# Variants of a minibinder against a Streptomyces ester cyclase

The target is an ester cyclase from Streptomyces: MSLSLGNDTSALAGAVLKVYESGDLDRVEELISPELVDHNQPAGTGSGIDAVRVLVRSVKEGFSGTRIEEIFRGATADGWAVSQWRMTAVHTGDWFGVPATGREVSFTGIDLWRAENGRMVEVRHAEDLLQLQMQLTG

The starting minibinder, our first parent, is: GLQDAKKAQAYVKENPDELSEAAIKTMKDYLATGPSDTLEYEGMAKTLAEYLIHHGRLEEAVKVIEDFLAKQ

The two are predicted to dock like this:
Amino acid sequence: MSLSLGNDTSALAGAVLKVYESGDLDRVEELISPELVDHNQPAGTGSGIDAVRVLVRSVKEGFSGTRIEEIFRGATADGWAVSQWRMTAVHTGDWFGVPATGREVSFTGIDLWRAENGRMVEVRHAEDLLQLQMQLTG
Amino acid sequence: GLQDAKKAQAYVKENPDELSEAAIKTMKDYLATGPSDTLEYEGMAKTLAEYLIHHGRLEEAVKVIEDFLAKQ
Repeated sequence: MSLSLGNDTSALAGAVLKVYESGDLDRVEELISPELVDHNQPAGTGSGIDAVRVLVRSVKEGFSGTRIEEIFRGATADGWAVSQWRMTAVHTGDWFGVPATGREVSFTGIDLWRAENGRMVEVRHAEDLLQLQMQLTG
Repeated sequence: GLQDAKKAQAYVKENPDELSEAAIKTMKDYLATGPSDTLEYEGMAKTLAEYLIHHGRLEEAVKVIEDFLAKQ
């Protein structure tokens, strides 16, 4: 595919954020390859695509009013989609063993995605999960 | 060293719209040689990547993130 593949990857990155925002687990397989490689997968989340399902479910079940703002979304010439985002929500359910606190949370992340044949096949990411954890337990 | 890198980090946070190649170089030099298992290192890598993204230097931002994660 051409240079537009990089733009397609960027559009897919935006769609992934919308899946996290909505909790629509049925769409994970539309966007994410079963062969996904997650280079820094969080501990305890399973394999690559399974980790995405676990994380989407965790947000859906743990939080209410979830909104994800795109701070930046773009693509490199060699096909990486760069997605910088902020999530805000209210902690209204269990999230990885932390019972609902009623607290409002806000944290940011950067995702680096590659896609093949219309599905994500590779991801690297960094986000403020420590700050989120502190917001939930502080 | 770390003190110079911290000043560069503060500068780009306070002046995000002004492109400073000197600040970028200072932060990159620290990330190349500094102790990679510290909170200061992690914060530097994230700040540099965010600054590069803000200025449309996406390939460089990707490289910063890749190198950071490879050292973890």

Every structure and binding outcome here comes from computational prediction, not from measurement.

1. L58F in the binder produces far looser predicted binding than the parent. L58, on binder helix 4, rests against the target's F72, G74 and A75. With phenylalanine there, the binder has no reliable placement. Both side chains are hydrophobic, so the likely problem is the size and rigidity of the ring.

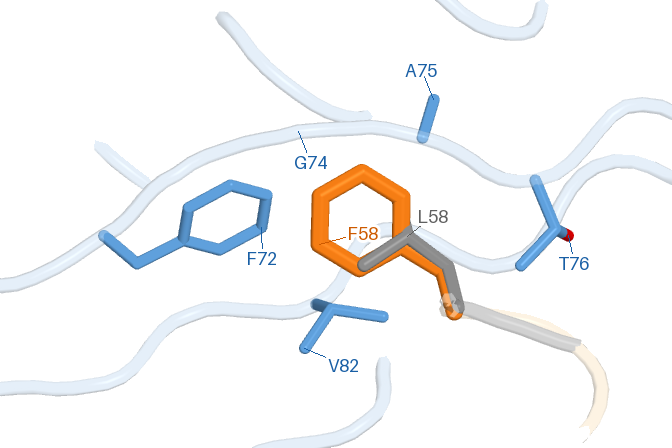
L58F laid onto the parent's pose, with the old side chain gray, the new one orange, and target F72, G74, A75, T76 and V82 blue. Here and below, any dashes link polar atoms that lie close in one sampled model; the text counts only contacts that most of the models share.

2. The E59Q change seems to do nothing to predicted binding, and we keep the parent. On helix 4, E59 touches target T76 and hydrogen-bonds to the backbone of A77, but sits near the negative D78. Glutamine removes that repulsion and bonds to D78 instead of A77, plausibly an even trade.

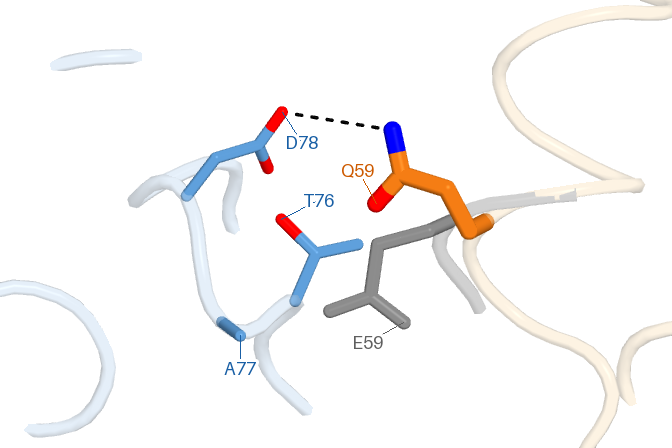
E59Q beside target T76, A77 and D78.

3. I53L yields a binder expected to grip about as firmly as the parent, so I53 stays. This helix 3 residue meets a hydrophobic patch of target F72, V82 and I110. Leucine covers the same patch and reaches Q84, while binder K46 adds contacts with target T108 and E127. Either isomer appears to serve.

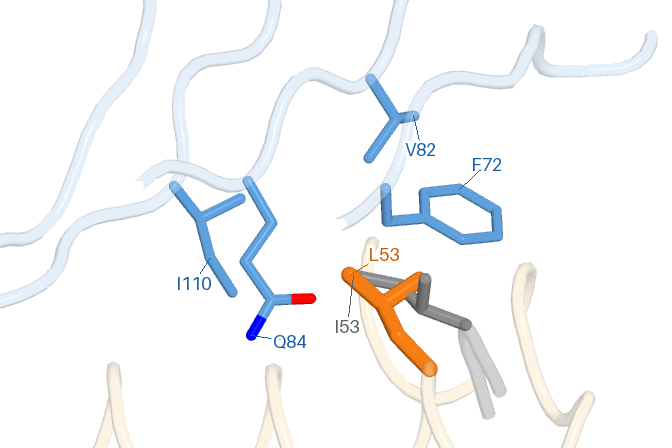
I53L against target F72, V82, Q84 and I110.

4. E50L produces much looser modelled binding than the parent. E50, on helix 3, only grazes target Q84 and I110, yet the variant finds no dependable position on the target. Such light contacts do not explain so large a loss.

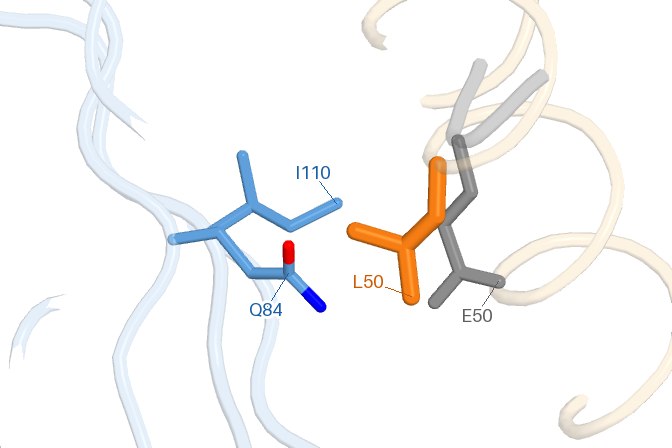
E50L near target Q84 and I110.

5. The E50L+E66T changes seem to hurt badly in the prediction, again leaving no settled complex. On helix 4, E66 forms a salt bridge with target R124, which a short, neutral threonine cannot make. Since E50L is already damaging alone, we cannot tell what that bridge is worth.

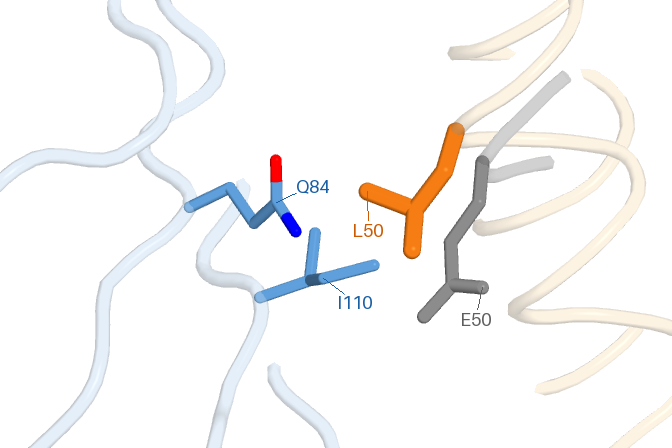
The E50L change of this pair, near target Q84 and I110.

6. L58Y yields a binder predicted to grip far less firmly than the parent. Leucine's fit against target F72, G74 and A75 gives way to an uncertain placement. Tyrosine echoes phenylalanine, suggesting that this surface has little room for an aromatic ring.

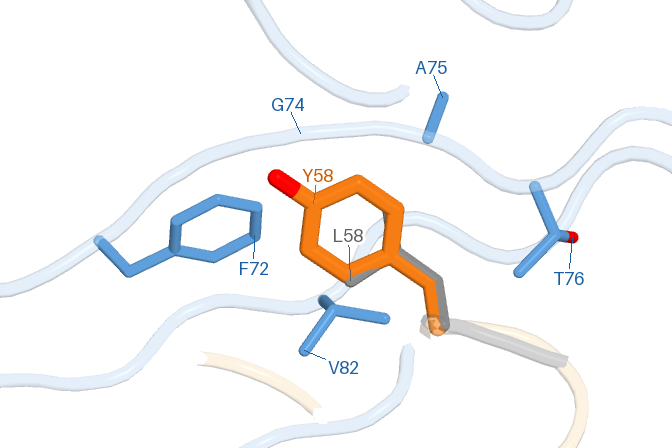
L58Y laid onto the parent's pose, with target F72, G74, A75, T76 and V82.

7. I65Q produces looser computed binding than the parent. Both side chains reach from helix 4 to target L112. Elsewhere, binder L58 loses target A75, and binder K46 gains target E127. A polar amide is probably a poorer partner for leucine than isoleucine is, even though the contact survives.

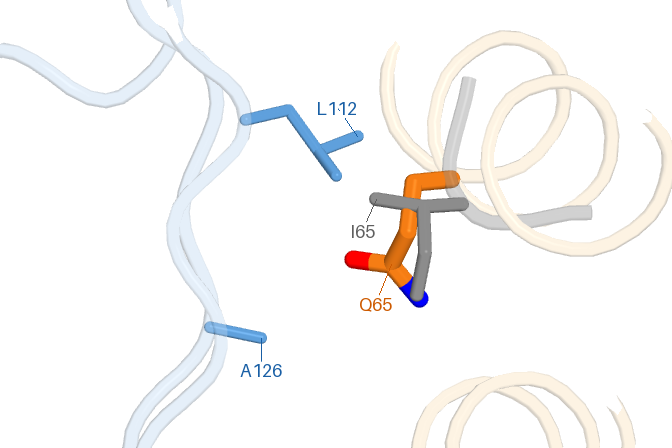
I65Q beside target L112 and A126.

8. The E50N+E59T changes seem to hurt predicted binding severely. In the parent, E50 brushes target Q84 and I110, while E59 meets target T76 and the A77 backbone. With both glutamates replaced by shorter, neutral residues, no trustworthy complex emerges. We cannot assign the loss to either change.

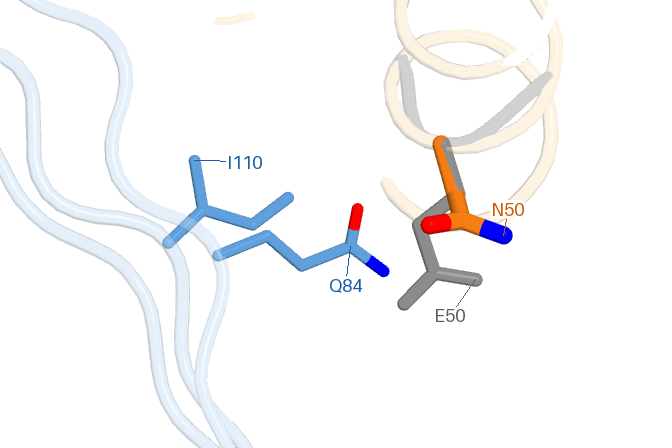
E50N laid onto the parent's pose, near target Q84 and I110.

9. L69V yields a binder predicted to grip far more firmly, and it becomes the parent. Near the end of helix 4, leucine touches only target N40, whereas valine meets H39, N40 and R124. Binder K46 also picks up target E127. Notice that the smaller residue reaches more of the target, perhaps because it lets the helix settle closer.

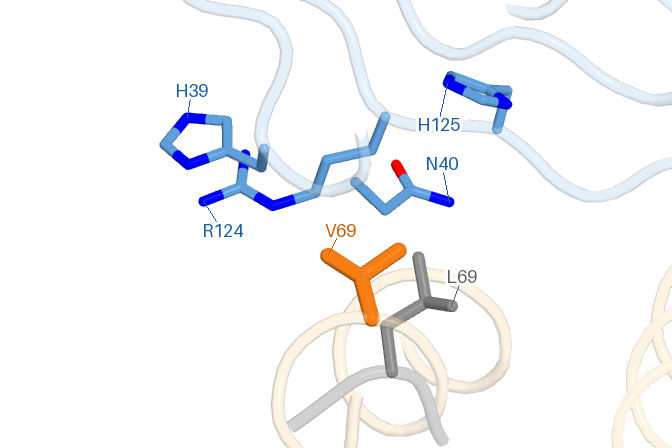
L69V among target H39, N40, R124 and H125.

10. E50Q produces far looser predicted binding than the new parent. In that parent, E50 lies against target Q84 and I110 and hydrogen-bonds to T108. Glutamine has nearly the same shape, yet the binder's placement becomes unreliable. This hints that the charge matters in this setting, possibly as a partner for binder K46, one helical turn away.

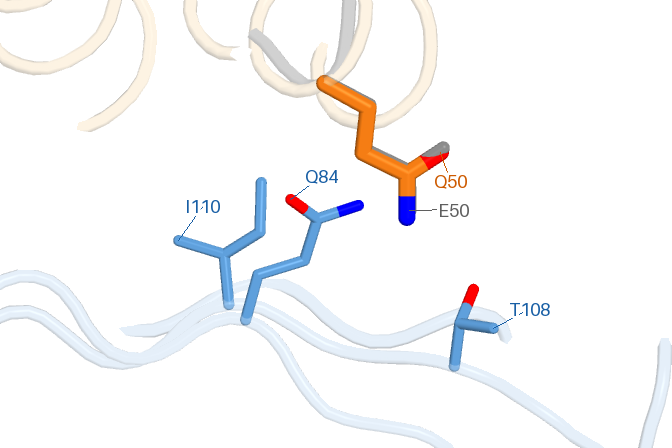
E50Q laid onto the parent's pose, with target Q84, T108 and I110.

11. The L39Y+V69Y changes seem to hurt greatly in the model. Binder position 39, on helix 3, touches target L130 either way. Y69 gives up target H39 and R124 but hydrogen-bonds to N40 and the H125 backbone. Elsewhere, binder I53 gains target V82 and I110, while binder E42, E50 and F68 lose their respective links to the target's E127 backbone, Q84 and A126. Added bulk may shift the whole interface, though neither tyrosine is tested alone.

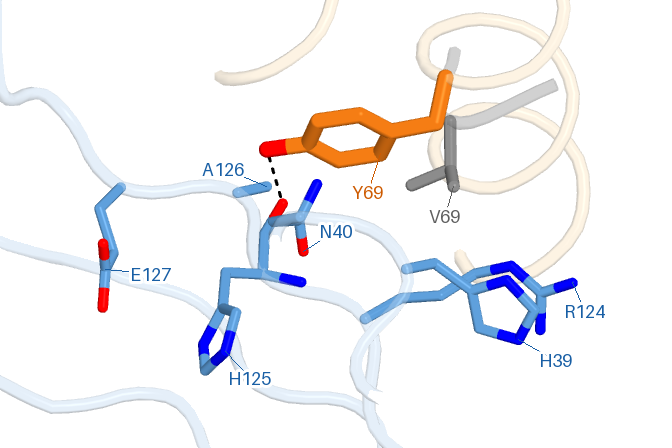
V69Y among target H39, N40, R124, H125, A126 and E127.

12. L58S+V62Y yields a binder expected to grip much less firmly than the parent, with no well-defined docking. L58 normally covers target F72, A75, T76 and V82, and V62, a turn along helix 4, meets target T76 and L112. Serine removes hydrophobic surface while tyrosine may crowd its site, and either could be responsible.

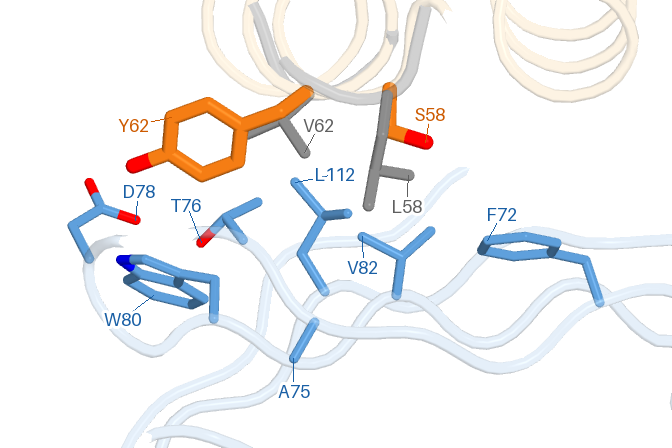
L58S+V62Y laid onto the parent's pose, with target F72, A75, T76, D78, W80, V82 and L112.

13. E59Y+I65T produces far looser computed binding than the parent. Beforehand, E59 touches target T76, and I65 lies on target I110 and L112. Afterwards, the binder cannot be placed with any certainty. Threonine probably suits that hydrophobic surface poorly, as glutamine seems to, but the ring at 59 may share the blame.

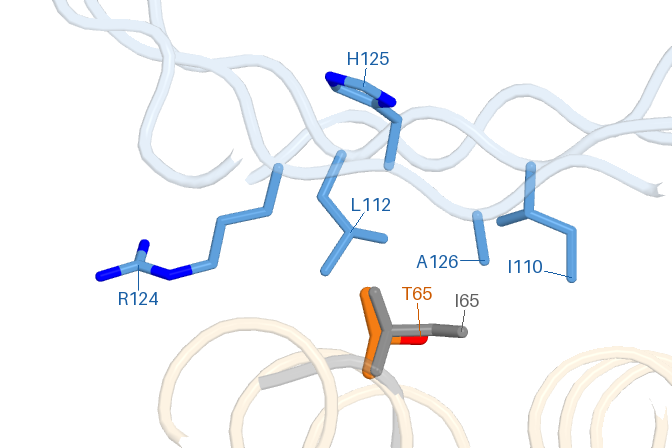
I65T laid onto the parent's pose, with target I110, L112, R124, H125 and A126.

14. The E59F change seems to hurt predicted binding sharply. Glutamate's contact with target T76 is replaced by no convincing arrangement at all. Since glutamine is tolerated in the earlier parent, the trouble is more likely the bulky, nonpolar ring than the missing charge.

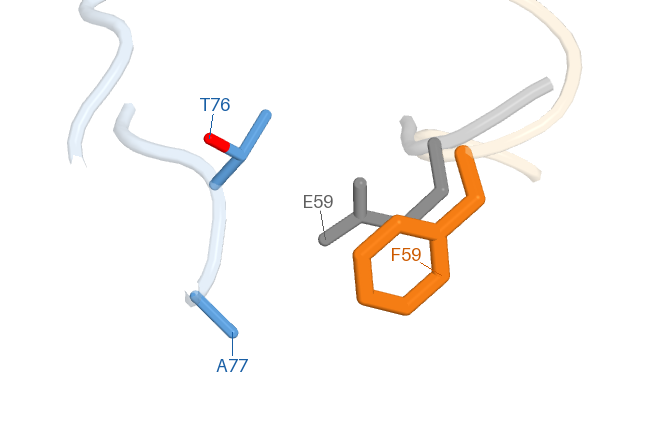
E59F laid onto the parent's pose, beside target T76 and A77.

15. L58S+E59D yields a binder modelled to grip far less firmly than the parent. L58 spans target F72, A75, T76 and V82, with E59 also on T76, but neither replacement stays in consistent touch with the target. Shortening both side chains apparently releases this end of helix 4.

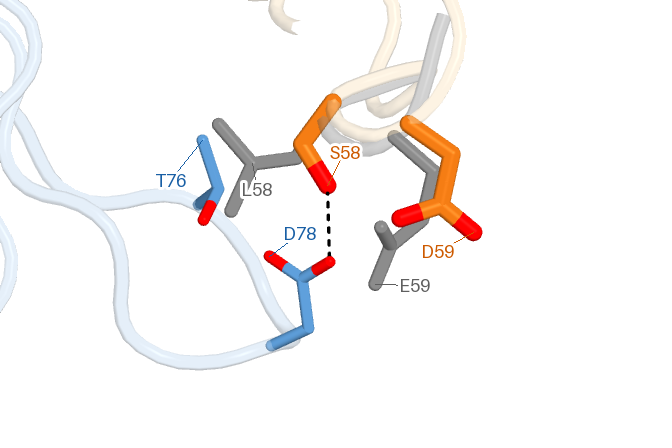
L58S+E59D with the parent laid onto the new pose, near target T76 and D78.

16. E66Y+F68I produces predicted binding roughly equivalent to the parent's, and neither change is kept. On helix 4, E66 now only skims target L112 and R124, whereas tyrosine lies against W80 and R124. Conversely, F68 rests on target A126, which isoleucine hardly reaches. Binder I65 gains target R124 and H125, while binder V69 loses target N40. The gains and losses may cancel.

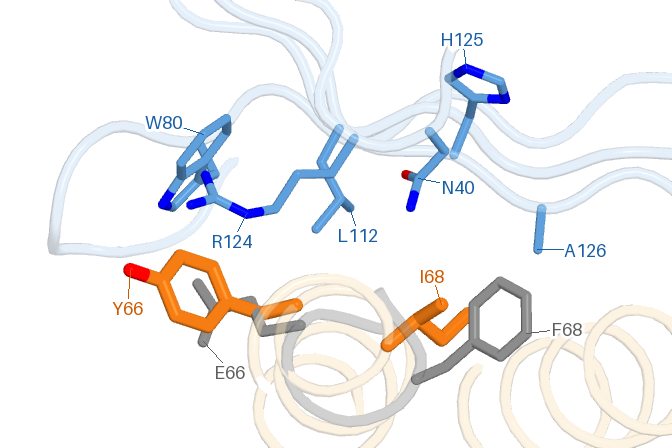
E66Y+F68I with target N40, W80, L112, R124, H125 and A126.

17. The K46H+E50L changes seem to help predicted binding, and both are carried forward. On helix 3, K46 hydrogen-bonds to target T108 and touches E127 and D128. Histidine keeps those interactions, adds a hydrogen bond to the T108 backbone, and nestles against T108, G109, I110 and A126. Binder L50 retains target Q84 and I110 but loses glutamate's bond to T108. Recall that E50L alone is very damaging in trial 4. Perhaps replacing the lysine removes the need for a nearby negative charge, but V69 is also new since then, and K46H is never tested alone.

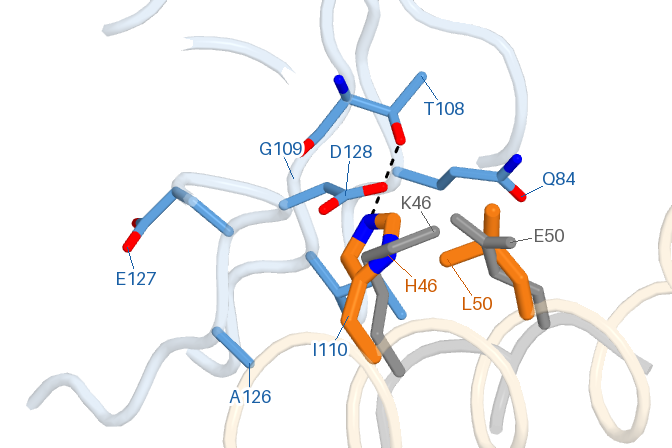
K46H+E50L with target Q84, T108, G109, I110, A126, E127 and D128.

The best design overall carries K46H+E50L+L69V. It has a confidently modelled interface and is predicted to bind far better than the start: GLQDAKKAQAYVKENPDELSEAAIKTMKDYLATGPSDTLEYEGMAHTLALYLIHHGRLEEAVKVIEDFVAKQ

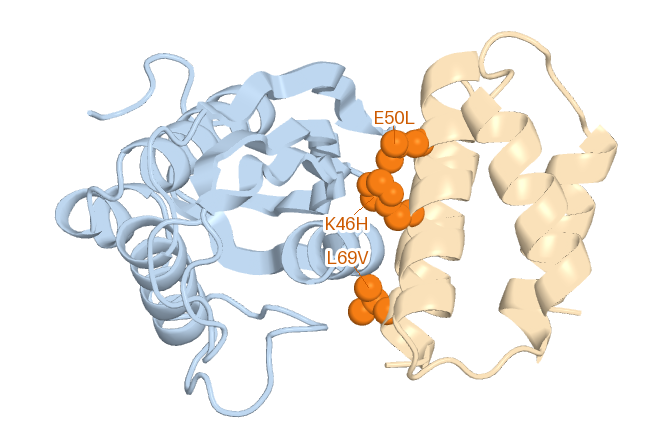
The final complex, with the target pale blue, the binder pale orange, and the side chains changed by K46H+E50L+L69V as orange spheres.

So what does this target want? The predictions favor compact hydrophobic side chains on binder helices 3 and 4, laid across the target's strands. That means leucine at 58 against target F72, G74, A75, T76 and V82, and isoleucine or leucine at 53 against target F72 and I110. Binder V62 and I65 cover target L112, and a small valine at 69 fits beside target H39, N40 and R124.

On helix 3, they favor histidine at 46, hydrogen-bonded to target T108, together with leucine at 50. Binder position 59 does best with a long polar residue, glutamate or glutamine, while 66 and 68 tolerate at least one joint replacement.

They disfavor aromatic rings at binder positions 58 and 59, a polar residue at 65, and replacing E50 while K46 remains. On the evidence of paired changes only, they also argue against serine at 58 and tyrosine at 62 or 69.